The target was bacterial phosphoribosylpyrophosphate synthetase, possibly a single domain of it, and the binder was an 80-residue minibinder. No experimental measurements were used: both the structures and the effects on binding were computed.

Target sequence: MELHAYQTVADAVRDLEKRGFTANFEMIDKKFQAAGSGRTFMSGDLKIVEHYRFEGASDPEELAVVYAIQAVDGTRGNLVDAYGAYANPDLSAFLKDVPISEP

Starting binder: SVEELKARAEEEIMRIIEANPEKSEKAFRALVDEFIPLMDEAGMTEDEKKRFISSMAASYVYKLVRYLDEQEERERRRNQ

This is the structural model for those sequences.
Amino acid sequence: MELHAYQTVADAVRDLEKRGFTANFEMIDKKFQAAGSGRTFMSGDLKIVEHYRFEGASDPEELAVVYAIQAVDGTRGNLVDAYGAYANPDLSAFLKDVPISEP
Amino acid sequence: SVEELKARAEEEIMRIIEANPEKSEKAFRALVDEFIPLMDEAGMTEDEKKRFISSMAASYVYKLVRYLDEQEERERRRNQ
């Protein structure tokens, strides 16, 4: 897993898109899907290959996390969630079953 | 309704981004704080509020990314 020091969440997402992680993943009604297409994925279809946490300048709690995700069907995309107290509980539960890529 | 709150959130998020895209994160955090009592008034549970806030955060990030990409594309075309 490569380490990156992005200053903003937008910088991280834009870089991921340039590196081929162009799908926008989302968790809607307990379904993990690629936005626009509506294609759904099970946790076993996916692999987290990178992740990045972002803190607010005046707030010590982490407020966002970005994941780079690869699916078995070749889809590569990114996923944004709130972190800490506001993290999506459905997404948190789902991601616990998603393997993290080995180097 | 929750649907109406979602539509308002989407509008306010774009307004915040358009006003100052490079320094919009603080304004977005303030918007979330402003929406919490509205979610309470709508009768949302704690988990529903978390899902709503998570959705707001994702919407903000992707709208900001698209806005910045569009501005760069417009400037690139203008400089050709």

The binder lay against the target mainly along its third helix. Toward one end, that helix met the target's Tyr86, Asn88, Pro89 and Asp90. Its middle covered the target's strand residues Val80 to Ala82, and its later turns ran along the target helix bearing Val9, Ala10, Val13 and Arg14. The binder's second helix added contacts with the target's Asp59, Leu63 and Tyr86. Each step below mutated the binder and was compared with the current lead, initially this design.

## Step 1: Position 51

Arg51 to His changed a third-helix residue that formed a salt bridge with the target's Asp90. For this variant, predicted affinity declined. His51 hydrogen-bonded to the target's Asn88 and Asp90, but the salt bridge was gone, as were binder contacts with the target's Leu63, Pro89 and Asp81. A shorter, mostly neutral side chain probably made a poorer partner for the carboxylate. The mutation was dropped.

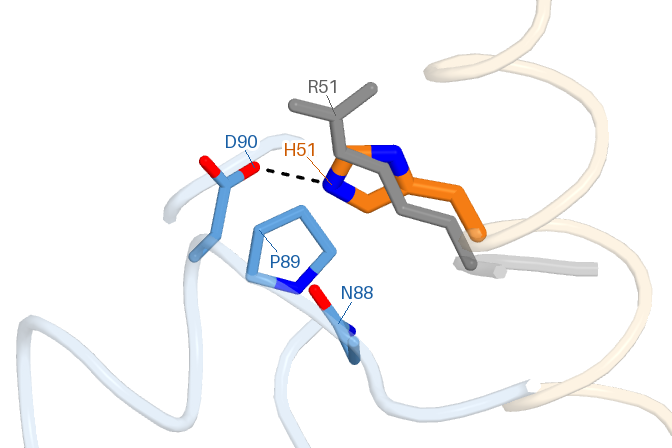
Arg51 to His near the target's Asn88, Pro89 and Asp90, with the old side chain in gray, the new one in orange and target residues in blue. These views use one predicted model apiece and draw its polar contacts as dashes; the discussion ignores those that don't recur across predictions.

## Step 2: Positions 57 and 72

Ala57 to Ser and Glu72 to Arg were made together in the third helix. Ala57 had rested on the target's Ala82, and Glu72 had formed a salt bridge with its Arg14. The computed verdict was weaker binding, and neither was kept. Ser57 still touched Ala82, while Arg72 set a positive charge against Arg14. Repulsion was the likelier cause, though neither mutation was tested alone.

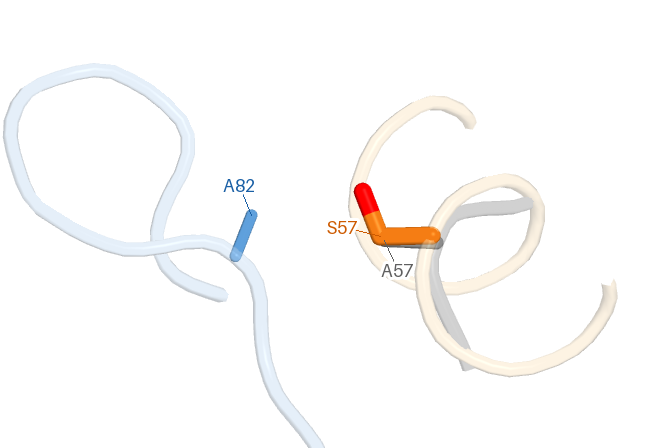
Ala57 to Ser beside the target's Ala82.

## Step 3: Position 53

Ile53 to Val shortened a third-helix side chain that lay against the target's Tyr86. The variant was expected to bind more tightly and became the current lead. Val53 retained the contact, and the binder's Lys50 now reached Tyr86 too. Removing one carbon may have let the tyrosine ring settle more closely against the helix.

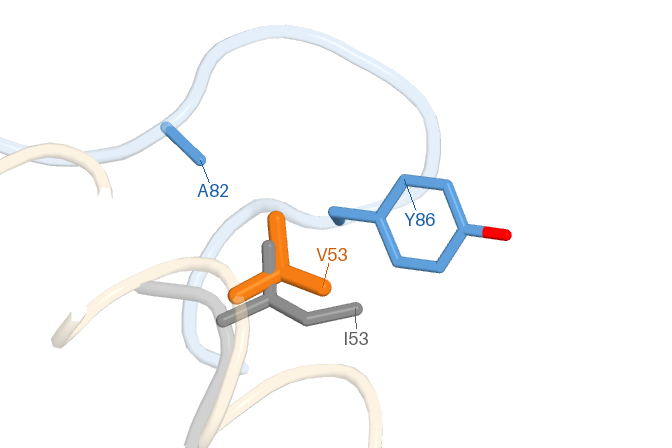
Ile53 to Val with the target's Ala82 and Tyr86.

## Step 4: Position 33

Asp33 to Glu lengthened a second-helix residue that had no consistent contact with the target. The swap left an equally good binder in the prediction and was not adopted. Glu33 also stayed clear of the target, which probably explained the indifference, although the binder's Tyr62 gained some packing against the target's Asn78.

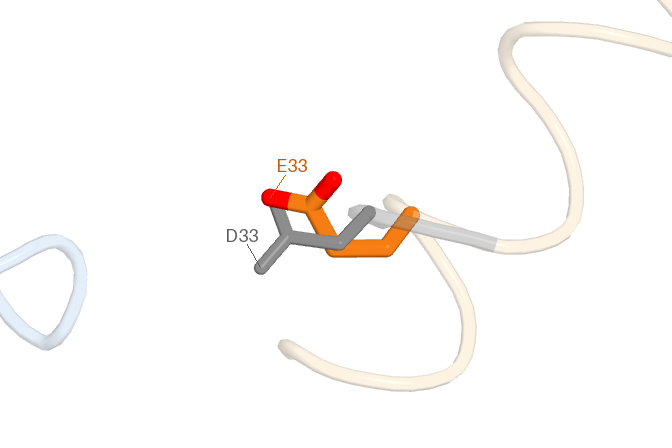
Asp33 to Glu, with no target residue near enough to draw.

## Step 5: Positions 25 and 53

Glu25 to Leu was paired with Val53 to Trp. Glu25, in the second helix, had touched the target's Thr8 and Leu63 and hydrogen-bonded to its Val9 backbone; Val53 had contacted its Tyr86. Predicted binding deteriorated sharply, and both were discarded.

Leu25 only grazed the target's Glu62. Trp53 still met Tyr86, but the binder's Ile36 lost that residue and its Asp47 lost the target's Pro89. The bulky indole may have pushed this end of the interface apart, though the losses at position 25 could also have contributed.

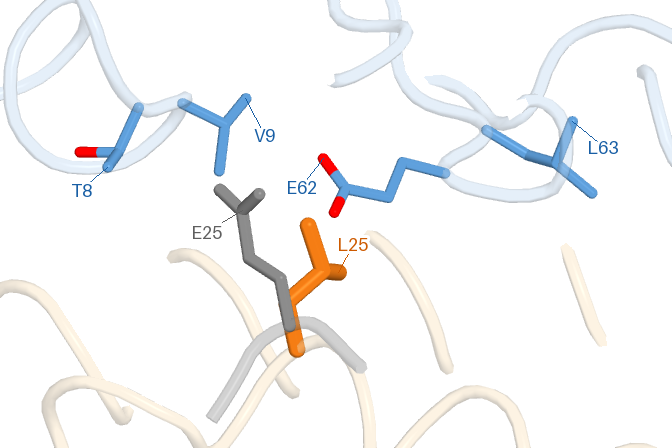
Glu25 to Leu among the target's Thr8, Val9, Glu62 and Leu63.

## Step 6: Position 25

Glu25 to Trp was tried alone, replacing the side chain that reached the target's Thr8, Val9 and Leu63. Modelled affinity fell steeply, and the lead stayed as it was. The variant had no reliable docked position, so its contacts could not be read. The site may simply have lacked room for so large a ring.

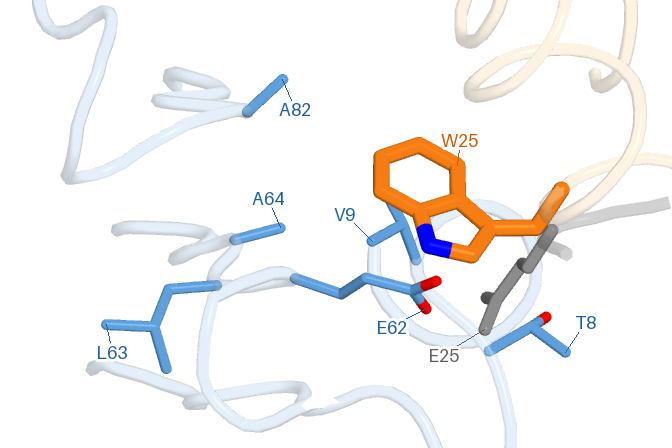
Glu25 to Trp near the target's Thr8, Val9, Glu62, Leu63, Ala64 and Ala82.

## Step 7: Positions 51 and 58

Arg51 to Gln came with Ala58 to Ser, both in the third helix. In the current lead, Arg51 touched the target's Pro89 and paired with its Asp90, while Ala58 sat on its Val80. The predicted verdict was much weaker binding, so both were dropped.

Gln51 offered Asp90 only a neutral hydrogen bond, and Ser58 scarcely reached Val80. Losing a charge pair and putting a hydroxyl by a nonpolar surface could each have hurt. A new salt bridge from the binder's Arg29 to the target's Glu62 did not compensate.

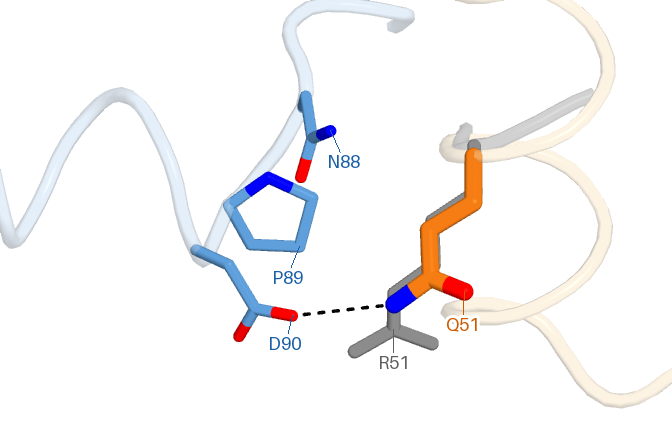
Arg51 to Gln beside the target's Asn88, Pro89 and Asp90.

## Step 8: Positions 29 and 57

Arg29 to Glu reversed a second-helix charge, and Ala57 to Thr enlarged a third-helix residue. In the current lead, Arg29 lay against the target's Glu61 and Ala57 against its Ala82. The variant was predicted to bind more tightly, and both mutations were carried forward.

Glu29 settled against the target's loop at Gly56 and Ala57, hydrogen-bonding to the backbone of Ala57 and Ser58 and to the Ser58 side chain. A carboxylate can accept bonds from backbone amides and hydroxyls, which plausibly suited this loop despite its acidic neighbours. Thr57 kept the Ala82 contact, and the binder's Tyr62 gained the target's Val13. The credit could not be divided between the mutations.

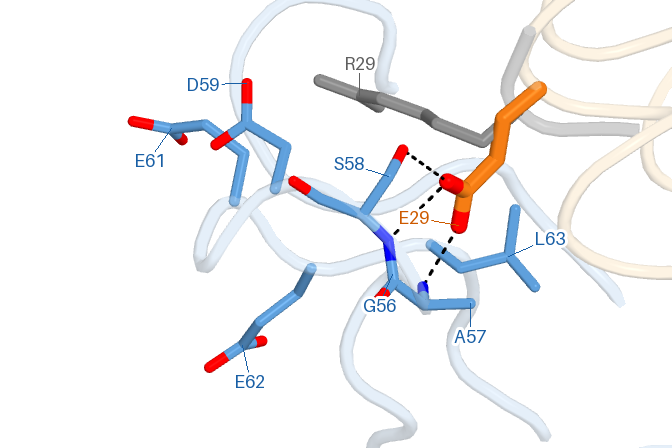
Arg29 to Glu beside the target's Gly56 to Asp59 and Glu61 to Leu63.

## Step 9: Position 26

Lys26 to Arg altered a second-helix residue that touched the target's Ser58. The exchange was computed to leave binding about as strong and was not retained. Arg26 made the same contact with the same charge, apparently offering the target nothing new.

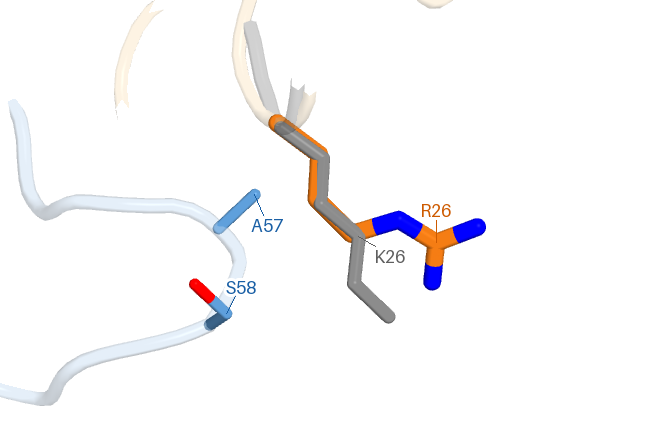
Lys26 to Arg near the target's Ala57 and Ser58.

## Step 10: Positions 36 and 60

Ile36 to Leu, in the second helix, accompanied Tyr60 to Trp, in the third. Ile36 had packed against the target's Tyr86, whereas Tyr60 had no persistent target contact. Predicted binding improved, and the pair entered the current lead.

Leu36 stayed on Tyr86, and Trp60 reached the target's Val9 and Leu63. The binder's Glu25 also gained a hydrogen bond to the backbone of the target's Ala57. Covering nonpolar surface with the larger ring was a plausible source of the gain, but Trp60 was never tested alone.

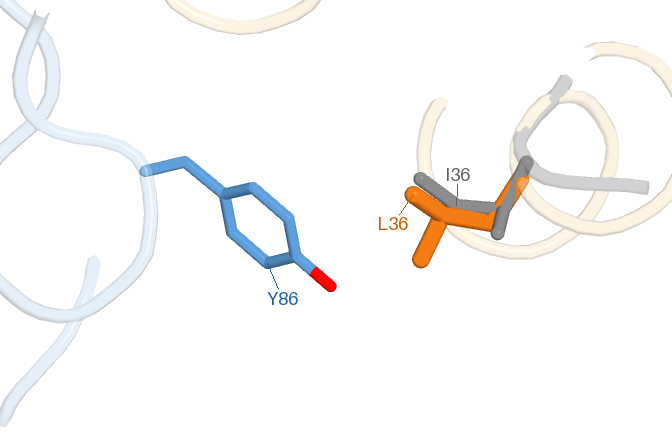
Ile36 to Leu against the target's Tyr86.

## Step 11: Positions 51 and 66

Arg51 to Phe and Arg66 to Lys changed third-helix residues that formed salt bridges with the target's Asp90 and Glu17, respectively. Computed affinity declined, and neither was kept. Phe51 lay over the target's Asn88, Pro89 and Asp90 without a charge to offer. Lys66 remained positive but made no lasting contact, perhaps for want of arginine's reach. Either lost bridge could have mattered.

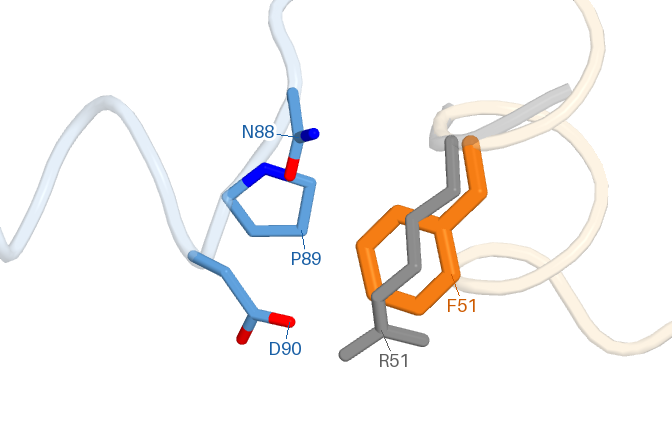
Arg51 to Phe by the target's Asn88, Pro89 and Asp90.

## Step 12: Position 25

Glu25 to Val replaced a residue that now touched the target's Leu63 and bonded to its Ala57 backbone. The modelled verdict was steady binding, and the lead kept Glu25. Val25 packed against the target's Gly56 and Leu63, while the binder's Glu29 gained a bond to the target's Asp59 backbone. The Glu25 hydrogen bond thus seemed dispensable, at least with a compact replacement.

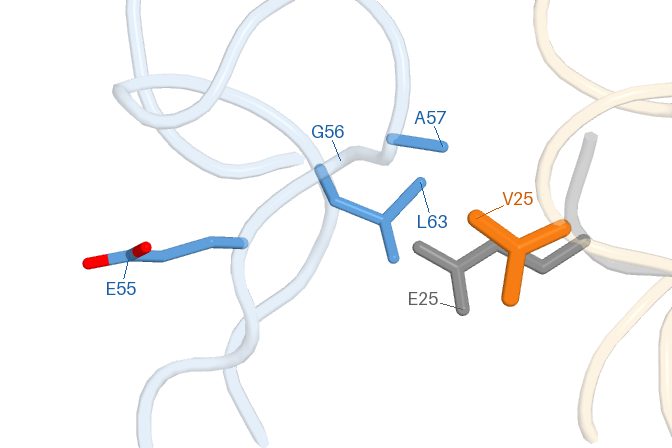
Glu25 to Val near the target's Glu55, Gly56, Ala57 and Leu63.

## Step 13: Positions 51 and 58

Arg51 to Tyr was combined with Ala58 to Val. Arg51 had engaged the target's Pro89 and Asp90, and Ala58 its Val80. The variant was expected to bind far less tightly and was set aside.

The binder shifted, leaving Tyr51 on the target's Asn88 and Val58 without a stable partner. Contacts with the target's Ala57, Tyr86 and Pro89 disappeared too. Position 58 may have had room for little beyond a methyl group, but both of its replacements came with loss of the Arg51 salt bridge.

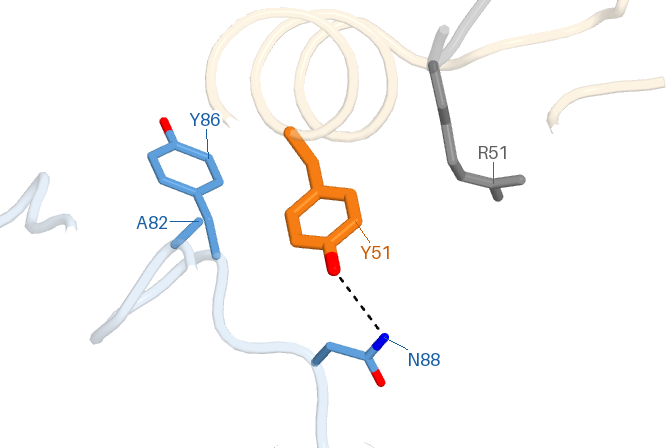
Arg51 to Tyr with the target's Ala82, Tyr86 and Asn88, the old binder overlaid on the new pose.

## Step 14: Positions 25 and 29

Glu25 to Gln and Glu29 to Gln neutralized the second-helix residues bonded to the target's loop at Ala57 and Ser58. The swaps left a comparable binder by prediction and were not adopted. Gln25 kept only its packing on the target's Leu63. Gln29 touched the target's Gly56 and Leu63 and still bonded to its Ala57 backbone. Negative charge therefore appeared unnecessary here, despite the lost hydrogen bonds.

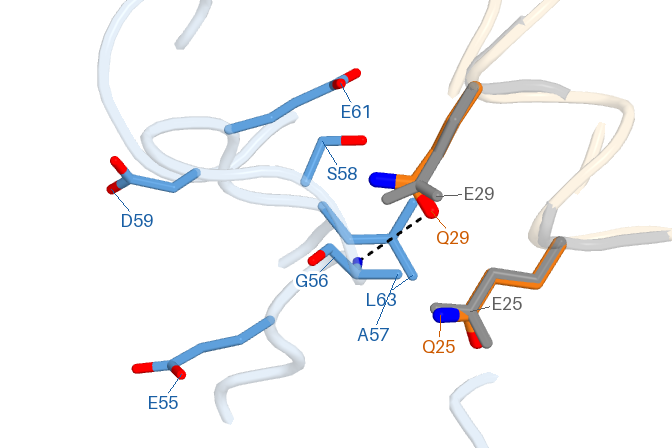
Glu25 to Gln and Glu29 to Gln beside the target's Glu55 to Asp59, Glu61 and Leu63.

## Step 15: Position 69

Asp69 to Trp changed a third-helix residue that paired with the target's Arg14 while sitting near the like charge of its Glu17. Predicted binding deteriorated severely, and the mutation was rejected. No dependable binding pose emerged. Losing the salt bridge and adding bulk at a charged patch probably outweighed any relief from repulsion.

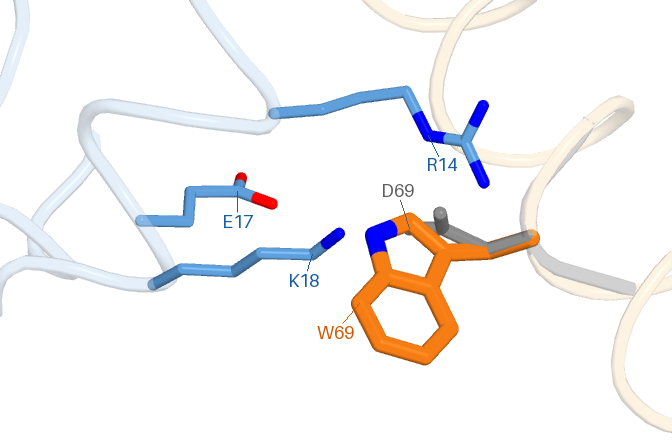
Asp69 to Trp near the target's Arg14, Glu17 and Lys18, the variant overlaid on the earlier design's pose.

## Step 16: Positions 54 and 64

Ser54 to Val and Leu64 to Ser both fell in the third helix. Ser54 had hydrogen-bonded to the target's Asp81 and touched its Asn88; Leu64 had covered its Ala10. Modelled affinity dropped heavily, and both were abandoned.

Val54 contacted the target's Ala82 and Asn88 but had no hydroxyl for Asp81, and Ser64 hardly met Ala10. The binder's Glu25, Asp47 and Ala58 also lost contacts. Each mutation removed chemistry that seemed matched to its site, so either could have been responsible.

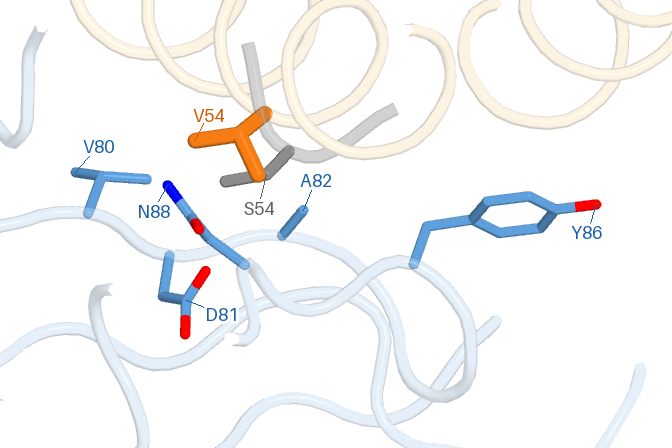
Ser54 to Val among the target's Val80, Asp81, Ala82, Tyr86 and Asn88.

## Step 17: Position 62

Tyr62 to Arg replaced a third-helix ring that lay against the target's Val13, Asn24 and Val80 and hydrogen-bonded to its Asn78. The computed verdict was little change, so Tyr62 stayed. Arg62 bonded to the target's Asn24 and Asn78 and to the backbone of its Phe25 and Asn78. These polar contacts apparently offset the lost packing on the valines.

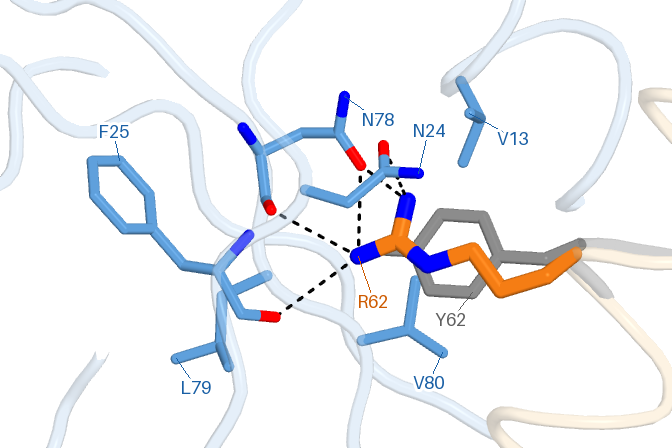
Tyr62 to Arg near the target's Val13, Asn24, Phe25, Asn78, Leu79 and Val80.

## Step 18: Positions 47 and 50

Asp47 to Glu and Lys50 to Leu were made early in the third helix. Both original residues touched the target's Pro89, and Lys50 also met its Tyr86. The variant was predicted to bind less tightly and was not kept. Glu47 and Leu50 retained the same partners, so the contacts did not explain the decline.

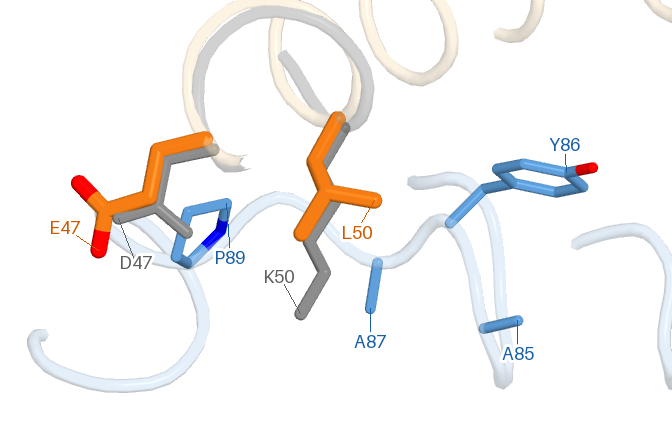
Asp47 to Glu and Lys50 to Leu beside the target's Ala85, Tyr86, Ala87 and Pro89.

## Step 19: Positions 20 and 21

Asn20 to Asp and Pro21 to Ala altered a binder loop with no regular target contact. The changes left an equally good binder in the model and were not taken up. Neither new residue engaged the target, consistent with a loop lying outside the interface.

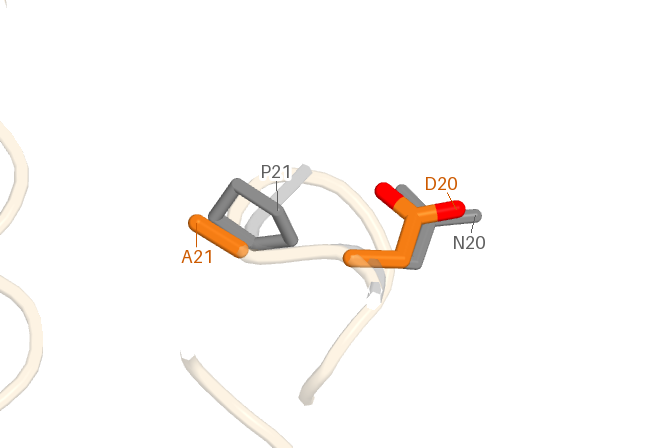
Asn20 to Asp and Pro21 to Ala, with no target residue near enough to draw.

## The resulting design

The best design was the lead from step 10, carrying Arg29 to Glu, Ile36 to Leu, Ile53 to Val, Ala57 to Thr and Tyr60 to Trp. It was predicted to bind far better than the start, with a confidently modelled interface.

Final binder: SVEELKARAEEEIMRIIEANPEKSEKAFEALVDEFLPLMDEAGMTEDEKKRFVSSMTASWVYKLVRYLDEQEERERRRNQ

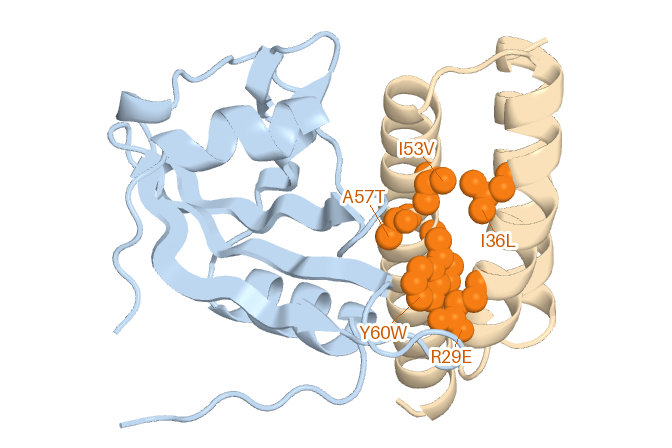
The final complex, with the target in pale blue, the binder in pale orange and side chains that differ from the start as orange spheres.

## What the predictions favored

The predictions favored a third helix with charged ends and a closely fitted middle. At one end, binder Arg51 paired with the target's Asp90, and every variant lacking it fared worse. At the other, binder Asp69 and Glu72 met the target's Arg14, and Arg66 met its Glu17.

Between them, the favored binder had a small hydrogen-bonding Ser54 for the target's Asp81, Thr57 on its Ala82 and a compact Ala58 on its Val80. Binder Trp60, Val61, Leu64 and Val65 covered the nonpolar patch formed by the target's Val9, Ala10, Val13 and Leu63. Position 62 accepted Tyr or Arg, both able to bond to the target's Asn78. The target's Tyr86 suited modest aliphatic residues, binder Val53 and Leu36, with Lys50 alongside, while its loop around Ala57 suited Glu or Gln at binder position 29.

The predictions argued against tryptophan at binder positions 25 and 69 and against giving up Arg51. With less certainty, because these mutations came in pairs, they also disfavored bulk at 53, positive charge at 72, and replacing Ser54, Ala58 or Leu64.